A nanobody against Immunity protein 74, swap by swap

The target is Immunity protein 74 of a polymorphic toxin system, from Pseudomonadota; the chain used may be one domain of it. The binder is a nanobody, and residues are numbered sequentially along each chain shown.

Target sequence: MTYTVLMVSRGEIVLSDGKRTVRAPGEALSSGVDNGPAFVVYVDSMKYVEPQGDGETIDNATREAVISAITDYFLSRRTTVDFES

Starting nanobody: QVQLVESGGGPVEAGGSLRLSCAASGRTSDNMALAWFRQAPGKEREFLSVLRLSTNTASIADSVKGRFTMSRDPAKITVYLQMNGLKPEDTAVYYCAAATTTYDPRRRRWSNKIDWGQGTQVTVSS

Folding the sequences together gives this model.
């Protein structure tokens, strides 16, 4: 499964694989300029959301795919992301 | 950390093709991502493509979709950028980048790092 970042806001990232949608809670960081991370993601709070989910916790395979997609998204923007659990 | 060596650049006529290579060594990971960027004179580095090694999945920036493709060597940590239909505006230094994830005990977080190659020059003449 391959997730694509649909939206990044101050408190969350939303992703989809064409079947299901995942909300990844987190926090945008203001530092960016000195090569610090642009965002921190709270990996234990990621959930499936509408239209195909109802707030269930994602499984480990989905967690790995989402972490990878988020990392690749920020790489494409020449920055990094941290993951906190 | 990860050392990246680009090769395959050089002069080429408009309409021509080149294949760039990026060999990764050092503290590599089967789960890292490798990416291509370019930087034309006076401009910021532009993202072109990324490939995640573990899934062999790649994405390509819209600006070069249809002309550029990214792939990897299945036997070693080497990625390629195939560039077709080259135009004078493709003239740039082409950079390889690697994103790896490690535990940062100071921040108590899993952090990623980006390592960059030194670049290879592509010059497209009209």
């Amino acid at each position: 499964m391959t997730y694509t970042v649909l939206m990044v806001s101050r408190g969350e990232i939303v992703l989809s694989d064409g079947k299901r949608t995942v909300r990844a809670p987190g926090e945008a960081l203001s530092s960016g300029v000195d090569n610090g991370p642009a965002f921190v993601v709270y990996v234990d709070s990621m959930k499936y959301v509408e239209p195909q989910g109802d707030g269930e916790t994602i499984d480990n395979a989905t967690r790995e795919a989402v972490i990878s997609a988020i990392t690749d998204y920020f790489l494409s923007r020449r920055t990094t992301v941290d993951f906190e659990s | 950390q990860v050392q990246l060596v680009e090769s395959g650049g050089g002069p080429v006529e408009a309409g021509g093709s080149l294949r760039l290579s990026c060999a990764a060594s050092g503290r590599t990971s089967d789960n890292m991502a490798l990416a291509w960027f370019r930087q034309a004179p006076g401009k910021e580095r532009e993202f072109l493509s990324v490939l995640r090694l573990s899934t062999n999945t790649a994405s390509i920036a819209d600006s070069v979709k249809g002309r550029f493709t990214m792939s990897r060597d299945p036997a070693k940590i080497t990625v390629y950028l195939q560039m077709n239909g080259l135009k004078p505006e493709d003239t740039a230094v082409y950079y390889c980048a690697a994103a790896t994830t490690t535990y940062d005990p100071r921040r108590r977080r899993w952090s990623n790092k980006i390592d960059w190659g030194q670049g290879t020059q592509v010059t497209v003449s009209s």

Every structure and outcome here is computed: a structure prediction model's interface score, not a laboratory assay, decided how each variant compared, and whether any of these designs really binds is unknown.

The first variant carried two swaps, p.Arg52Tyr in CDR2 and p.Arg107Lys in CDR3. Model output for the pair was strongly impaired binding to the target. In the starting design, binder Arg52 packed against target Ser68 and formed a salt bridge with target Asp72, while Arg107 only grazed Pro37 and Asp82. With both swaps the model found no pose it trusted. Losing the positive charge opposite Asp72 probably contributed, but the swaps were not separated. The starting design stayed the best design so far.

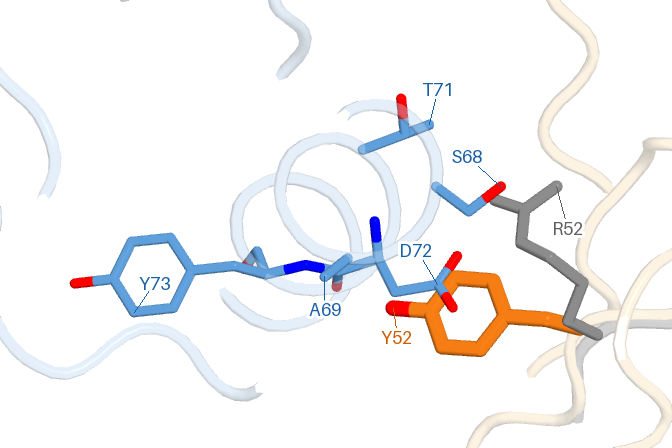
Close-up of p.Arg52Tyr laid onto the earlier design's pose, with the old side chain gray, the new one orange and target residues blue, including Ser68 and Asp72. The close-ups each come from a single predicted structure, whose polar contacts are dashed; a bond that most other predictions lack is treated as absent in the text.

The next variant changed CDR1 with p.Asp30Ser. The comment attached to it was that the swap seemed not to matter for predicted binding. Neither Asp30 nor Ser30 held a steady contact with the target, which fits the flat result. The one difference was elsewhere: the backbone of binder Arg45 gained a hydrogen bond to target Arg78. The swap was not carried forward.

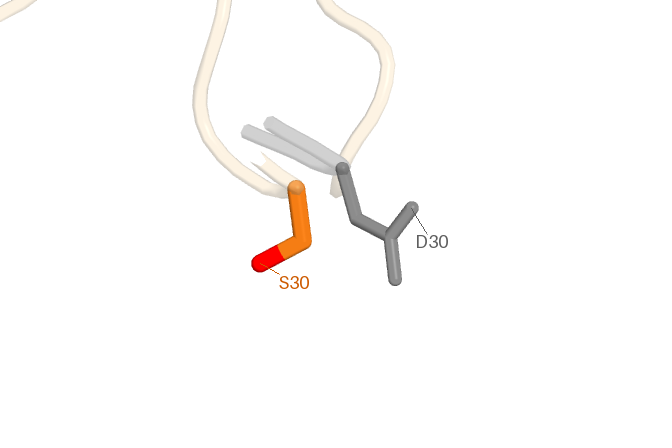
Close-up of p.Asp30Ser, where no target residue is close enough to be drawn.

In CDR3, the swap tried next was p.Ile114Tyr. If the binder was edited this way, it was predicted to bind the target far less strongly. Ile114 had packed on target Leu75, Thr79 and Thr80, a patch where a helix gives way to a loop. With Tyr114 no reliable pose remained. A likely reason is size: the aromatic ring is much bulkier than isoleucine. Ile114 was kept.

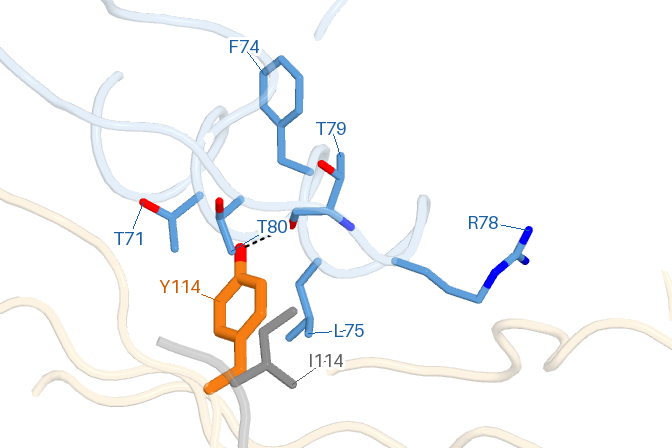
Close-up of p.Ile114Tyr, with target residues including Leu75, Thr79 and Thr80.

Position 52 in CDR2 came up again, this time alone, as p.Arg52Ile. Predicted affinity showed a large loss. Arg52 still had its packing on Ser68 and its salt bridge with Asp72 in the best design so far; with Ile52 the model could not place the complex confidently. Isoleucine carries no charge, so it could not have replaced the salt bridge, which probably explains much of the loss. Arg52 stayed.

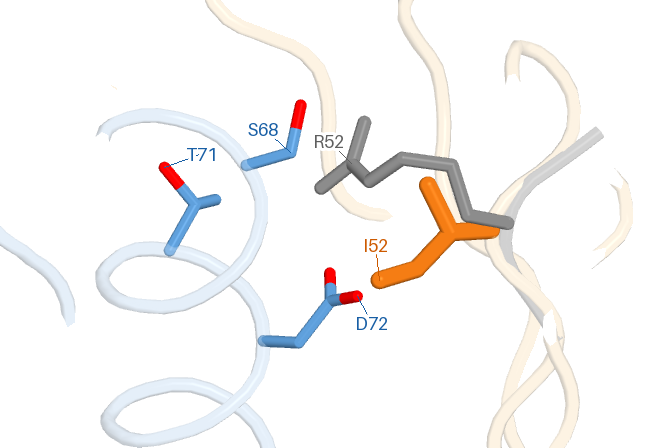
Close-up of p.Arg52Ile laid onto the earlier design's pose, with target residues Ser68, Thr71 and Asp72.

The same residue was then given a different positive side chain, p.Arg52Lys. This variant of the binder lost affinity by a wide margin in the prediction, and again no dependable pose emerged. Lysine keeps the positive charge that could face Asp72, so charge alone was apparently not enough here; arginine's larger, flatter charged group may matter as well. The best design so far was unchanged.

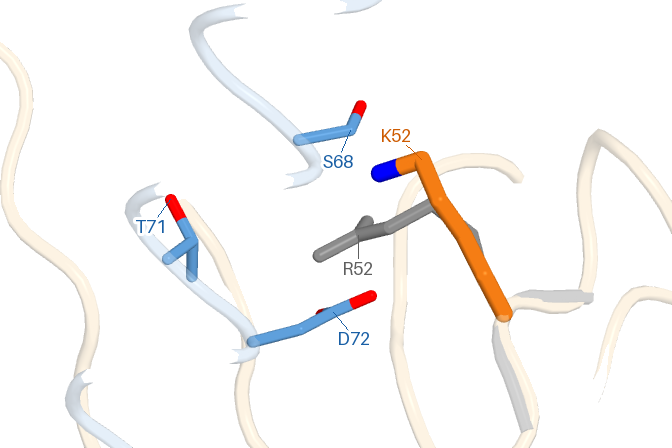
Close-up of p.Arg52Lys laid onto the earlier design's pose, with target residues Ser68, Thr71 and Asp72.

Two CDR3 swaps came together in the next variant, p.Arg107Gly and p.Ile114Met. The pair greatly weakened predicted binding. Arg107 had made only marginal contact with Pro37 and Asp82, whereas Ile114 packed on Leu75, Thr79 and Thr80. The model gave no trustworthy arrangement for the pair. Methionine is nonpolar like isoleucine, so loss of greasy character does not explain the result, and the contacts cannot say which swap was responsible. Neither was kept.

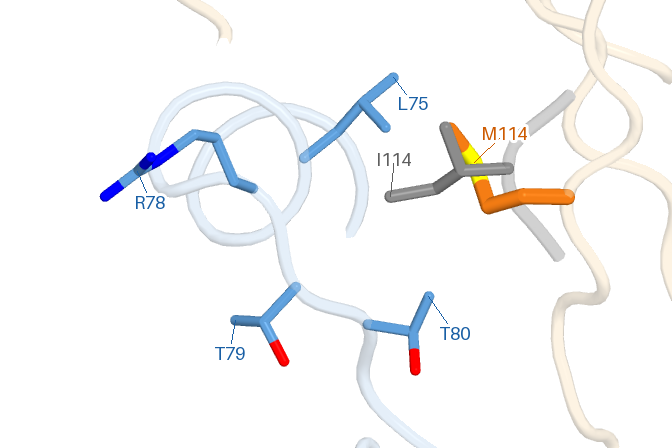
Close-up of p.Ile114Met, with target residues Leu75, Arg78, Thr79 and Thr80.

Further along CDR3, the swap was p.Asn112Tyr. Model output for it was strongly impaired binding to the target. Asn112 had packed on target Thr80 and Val81, in the loop leading into a strand. Once tyrosine replaced it, the pose was no longer credible. Tyrosine is far larger than asparagine, and crowding is a plausible cause. Asn112 remained.

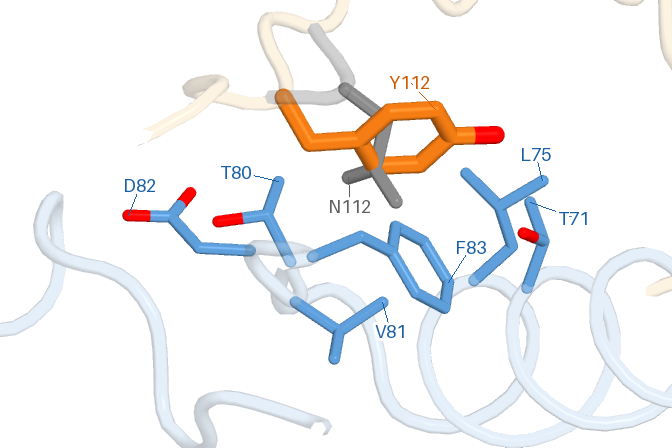
Close-up of p.Asn112Tyr, with target residues including Thr80 and Val81.

The next variant paired p.Arg52Tyr in CDR2 with p.Ala99Asp in CDR3. The comment attached to the pair was that it seemed to hurt predicted binding badly. Arg52 held the contacts with Ser68 and Asp72, and Ala99 packed on target Leu75; with both changed, the model lost confidence in the complex. Putting a charged aspartate beside a nonpolar leucine is unfavorable in general, but its share of the damage cannot be separated from that of Arg52. Both original residues stayed.

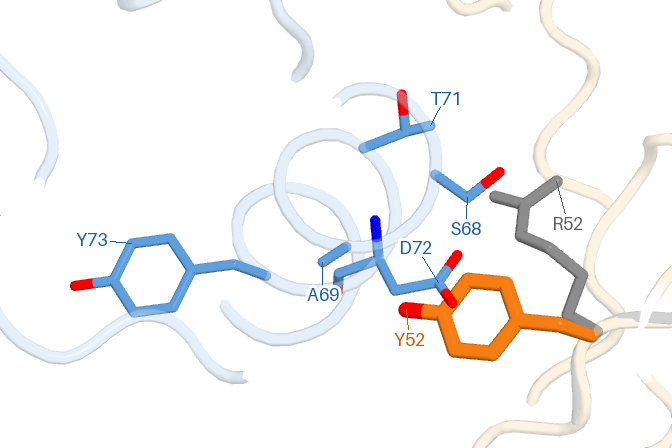
Close-up of p.Arg52Tyr laid onto the earlier design's pose, with target residues including Ser68 and Asp72.

In CDR1, the swap was p.Ala33Phe. If the binder was edited this way, it was predicted to bind the target far less strongly. Ala33 had only light contact with target Asp72 and Leu75, both on a helix. The model found no convincing pose with Phe33. Phenylalanine is much larger than alanine, so it may simply have been too big for the space. Ala33 was retained.

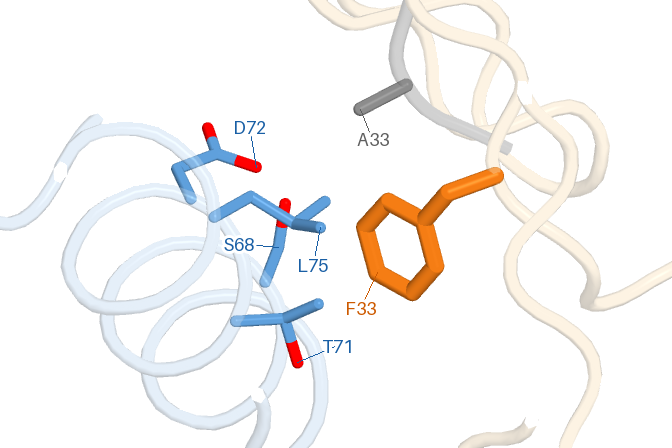
Close-up of p.Ala33Phe, with target residues Ser68, Thr71, Asp72 and Leu75.

At position 110 in CDR3, the swap was p.Trp110Arg. Predicted affinity showed a plain gain. Trp110 had contributed a backbone-to-backbone hydrogen bond with target Phe83. Arg110 kept that bond, packed on Phe83 and added a salt bridge with target Glu64, a sensible pairing of opposite charges that may account for the gain. Nearby, binder Arg108 gained a backbone-to-backbone hydrogen bond with Ser85 and packing on it, while Arg109 lost packing on Val40 and Glu84. This variant became the best design so far, and Arg110 was carried forward.

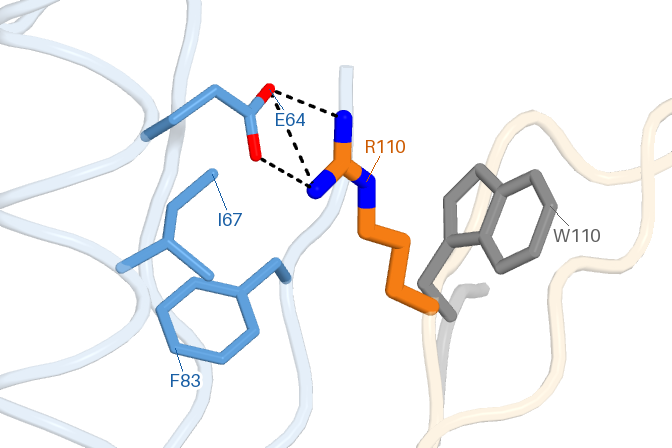
Close-up of p.Trp110Arg, with target residues Glu64, Ile67 and Phe83.

Next to it, the swap was p.Ser111Thr. This variant of the binder kept its predicted affinity, with no clear change either way. Ser111 had a hydrogen bond to target Asp82; Thr111 only brushed against that residue. Since losing the bond cost little in the prediction, it was probably not a major support. Ser111 stayed.

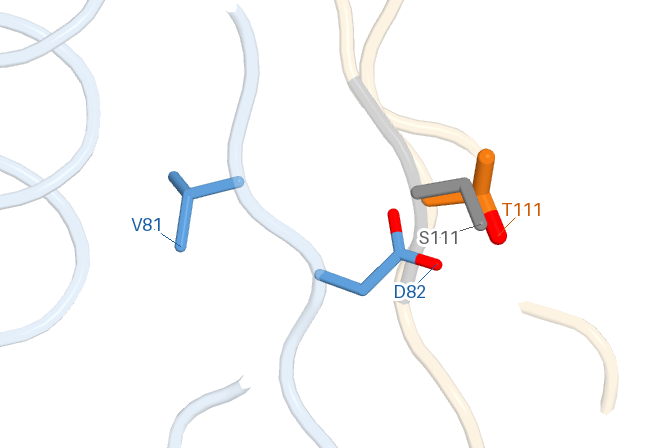
Close-up of p.Ser111Thr, with target residues Val81 and Asp82.

Position 114 was revisited with p.Ile114Leu. The swap weakened predicted binding, plainly but without losing the pose. Leu114 still packed on Leu75 and Thr80 but not on Thr79. Arg109 gained packing on Val40, while contacts from Phe37 to Ser76, Val50 to Asp72 and Asn112 to Val81 disappeared. Leucine is as greasy as isoleucine and about as large, so the difference in shape is the likelier cause. Ile114 was kept.

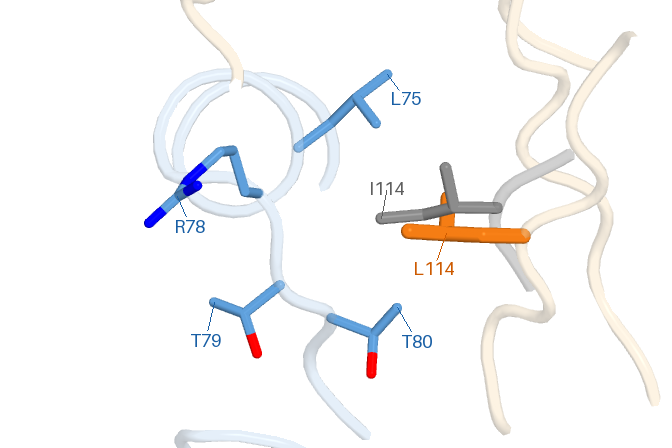
Close-up of p.Ile114Leu, with target residues Leu75, Arg78, Thr79 and Thr80.

In CDR1, the swap was p.Ala35Val. Model output for it was impaired binding to the target. Ala35 had packed on target Leu75, but Val35 scarcely reached it. Phe37 also lost its packing on Ser76, Arg109 its salt bridge with Glu84, and Asn112 its packing on Val81. Valine's extra bulk may have disturbed the fit. Ala35 remained.

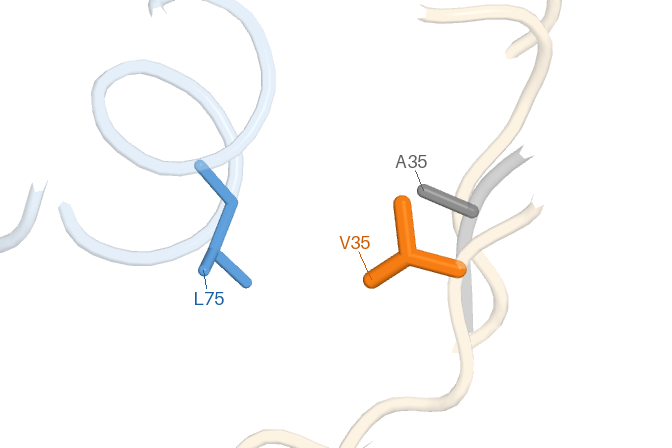
Close-up of p.Ala35Val, with target residue Leu75.

Back in CDR3, the swap was p.Ala99Leu. The comment attached to it was that it seemed to help predicted binding. Ala99 had packed on Leu75; Leu99 made light contact with Thr71, Leu75 and Thr80. Val50 moved its packing from Asp72 to Leu75, and Arg109 gained packing on Val40, but Ala35 lost Leu75 and Phe37 lost Ser76. More nonpolar surface near Leu75 may have helped, though the mixed contacts do not settle it. Leu99 joined Arg110 in the best design so far.

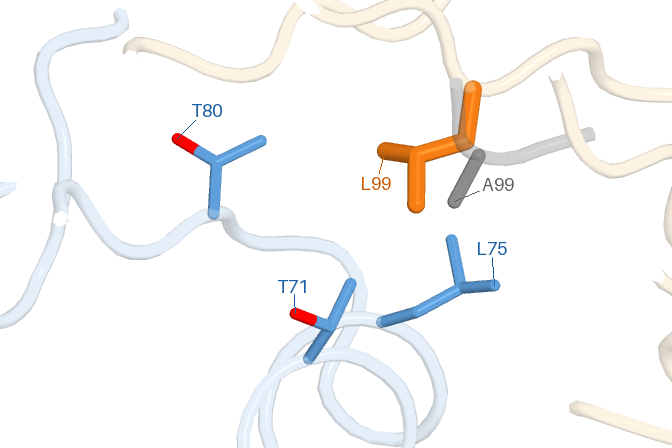
Close-up of p.Ala99Leu, with target residues Thr71, Leu75 and Thr80.

Two swaps came next, p.Ala33Leu in CDR1 and p.Asn112Gln in CDR3. If the binder was edited by both, it was predicted to bind the target more strongly. Ala33 had no steady contact in this background, and Leu33 lightly touched Thr71, Asp72 and Leu75. Asn112 had packed on Thr80 and hydrogen-bonded to the backbone of Val81; Gln112 kept both, packed on Val81 and added a hydrogen bond to Thr71, perhaps because its side chain is longer. The Arg108 side chain also gained a hydrogen bond to the backbone of Ser85. The gain belongs to the pair, and both swaps were carried forward.

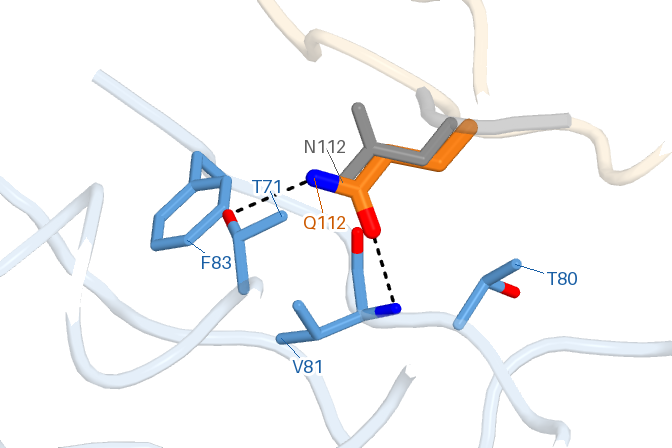
Close-up of p.Asn112Gln, with target residues Thr71, Thr80, Val81 and Phe83.

The following variant combined p.Ser54Asp in CDR2 with p.Gln112Pro in CDR3. Predicted affinity showed a large loss. Ser54 had no steady contact with the target, while Gln112 held the bonds to Thr71 and the Val81 backbone. No pose was reliable with both swaps. Proline's side chain cannot form hydrogen bonds, a probable factor, although Asp54 was not tested separately. Ser54 and Gln112 stayed.

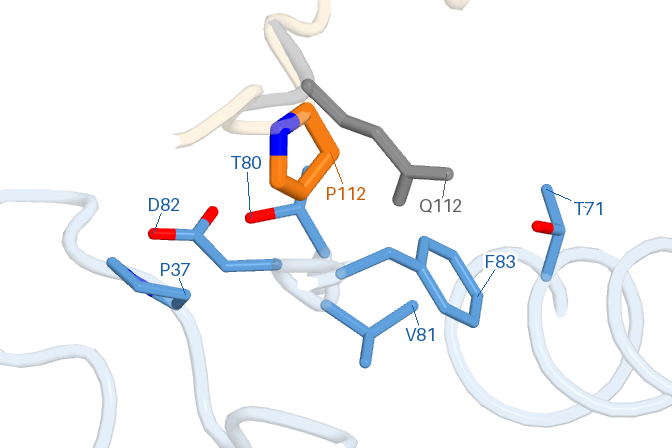
Close-up of p.Gln112Pro laid onto the earlier design's pose, with target residues including Thr71, Thr80 and Val81.

Finally, CDR3 received p.Arg109Val. This variant of the binder kept its predicted affinity, with no clear difference. Arg109 had packed on Asp82 and formed salt bridges with Asp82 and Glu84; Val109 packed on both residues without any charge pairing. The salt bridges therefore seem to have added little overall, perhaps because packing made up for them. Arg109 remained in the best design so far.

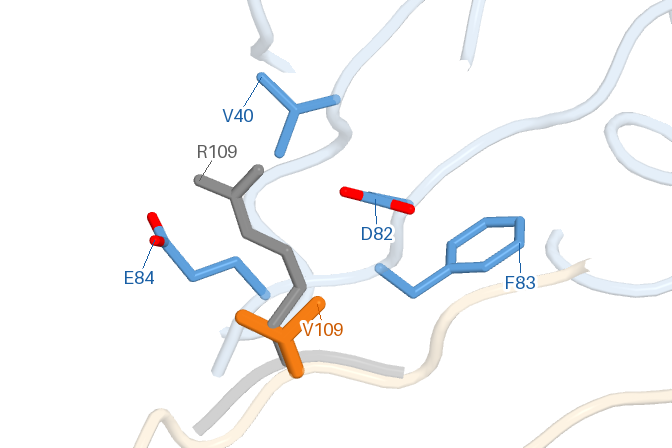
Close-up of p.Arg109Val, with target residues Val40, Asp82, Phe83 and Glu84.

The overall best was therefore the starting design with p.Trp110Arg, p.Ala99Leu, p.Ala33Leu and p.Asn112Gln. Its predicted improvement over the start was large, and its modelled interface was confident.

Final nanobody: QVQLVESGGGPVEAGGSLRLSCAASGRTSDNMLLAWFRQAPGKEREFLSVLRLSTNTASIADSVKGRFTMSRDPAKITVYLQMNGLKPEDTAVYYCAALTTTYDPRRRRRSQKIDWGQGTQVTVSS

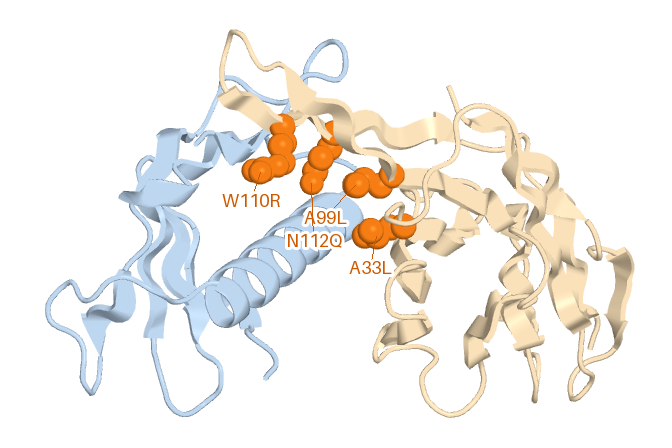
The whole final complex, target pale blue and binder pale orange, with the side chains that differ from the start as orange spheres.

What the predictions favor for this target is a binder that meets its helix around Ser68 to Ser76 and the loop and strand that follow. Position 52 wants arginine, facing Ser68 and Asp72: isoleucine and even lysine failed alone, and tyrosine failed in both combinations. Position 114 wants isoleucine against Leu75, Thr79 and Thr80; leucine was worse, tyrosine much worse, and methionine failed alongside another swap.

Position 112 suits a polar side chain of moderate size. Asparagine worked, and glutamine was part of a favorable pair, whereas tyrosine failed and proline failed in company. Around Leu75, small differences in bulk matter: position 35 preferred alanine to valine, position 99 gained from leucine, and position 33 rejected phenylalanine but accepted leucine within the favorable pair. Aspartate at 99 is best avoided, though it was tried only beside a harmful change at 52.

Arginine at 110 was favored over tryptophan, although its salt bridge with Glu64 was not among the final model's listed contacts, so that explanation stays tentative. Positions 30, 109 and 111 tolerated the single swaps tried, which makes them reasonable places to vary when other properties need attention.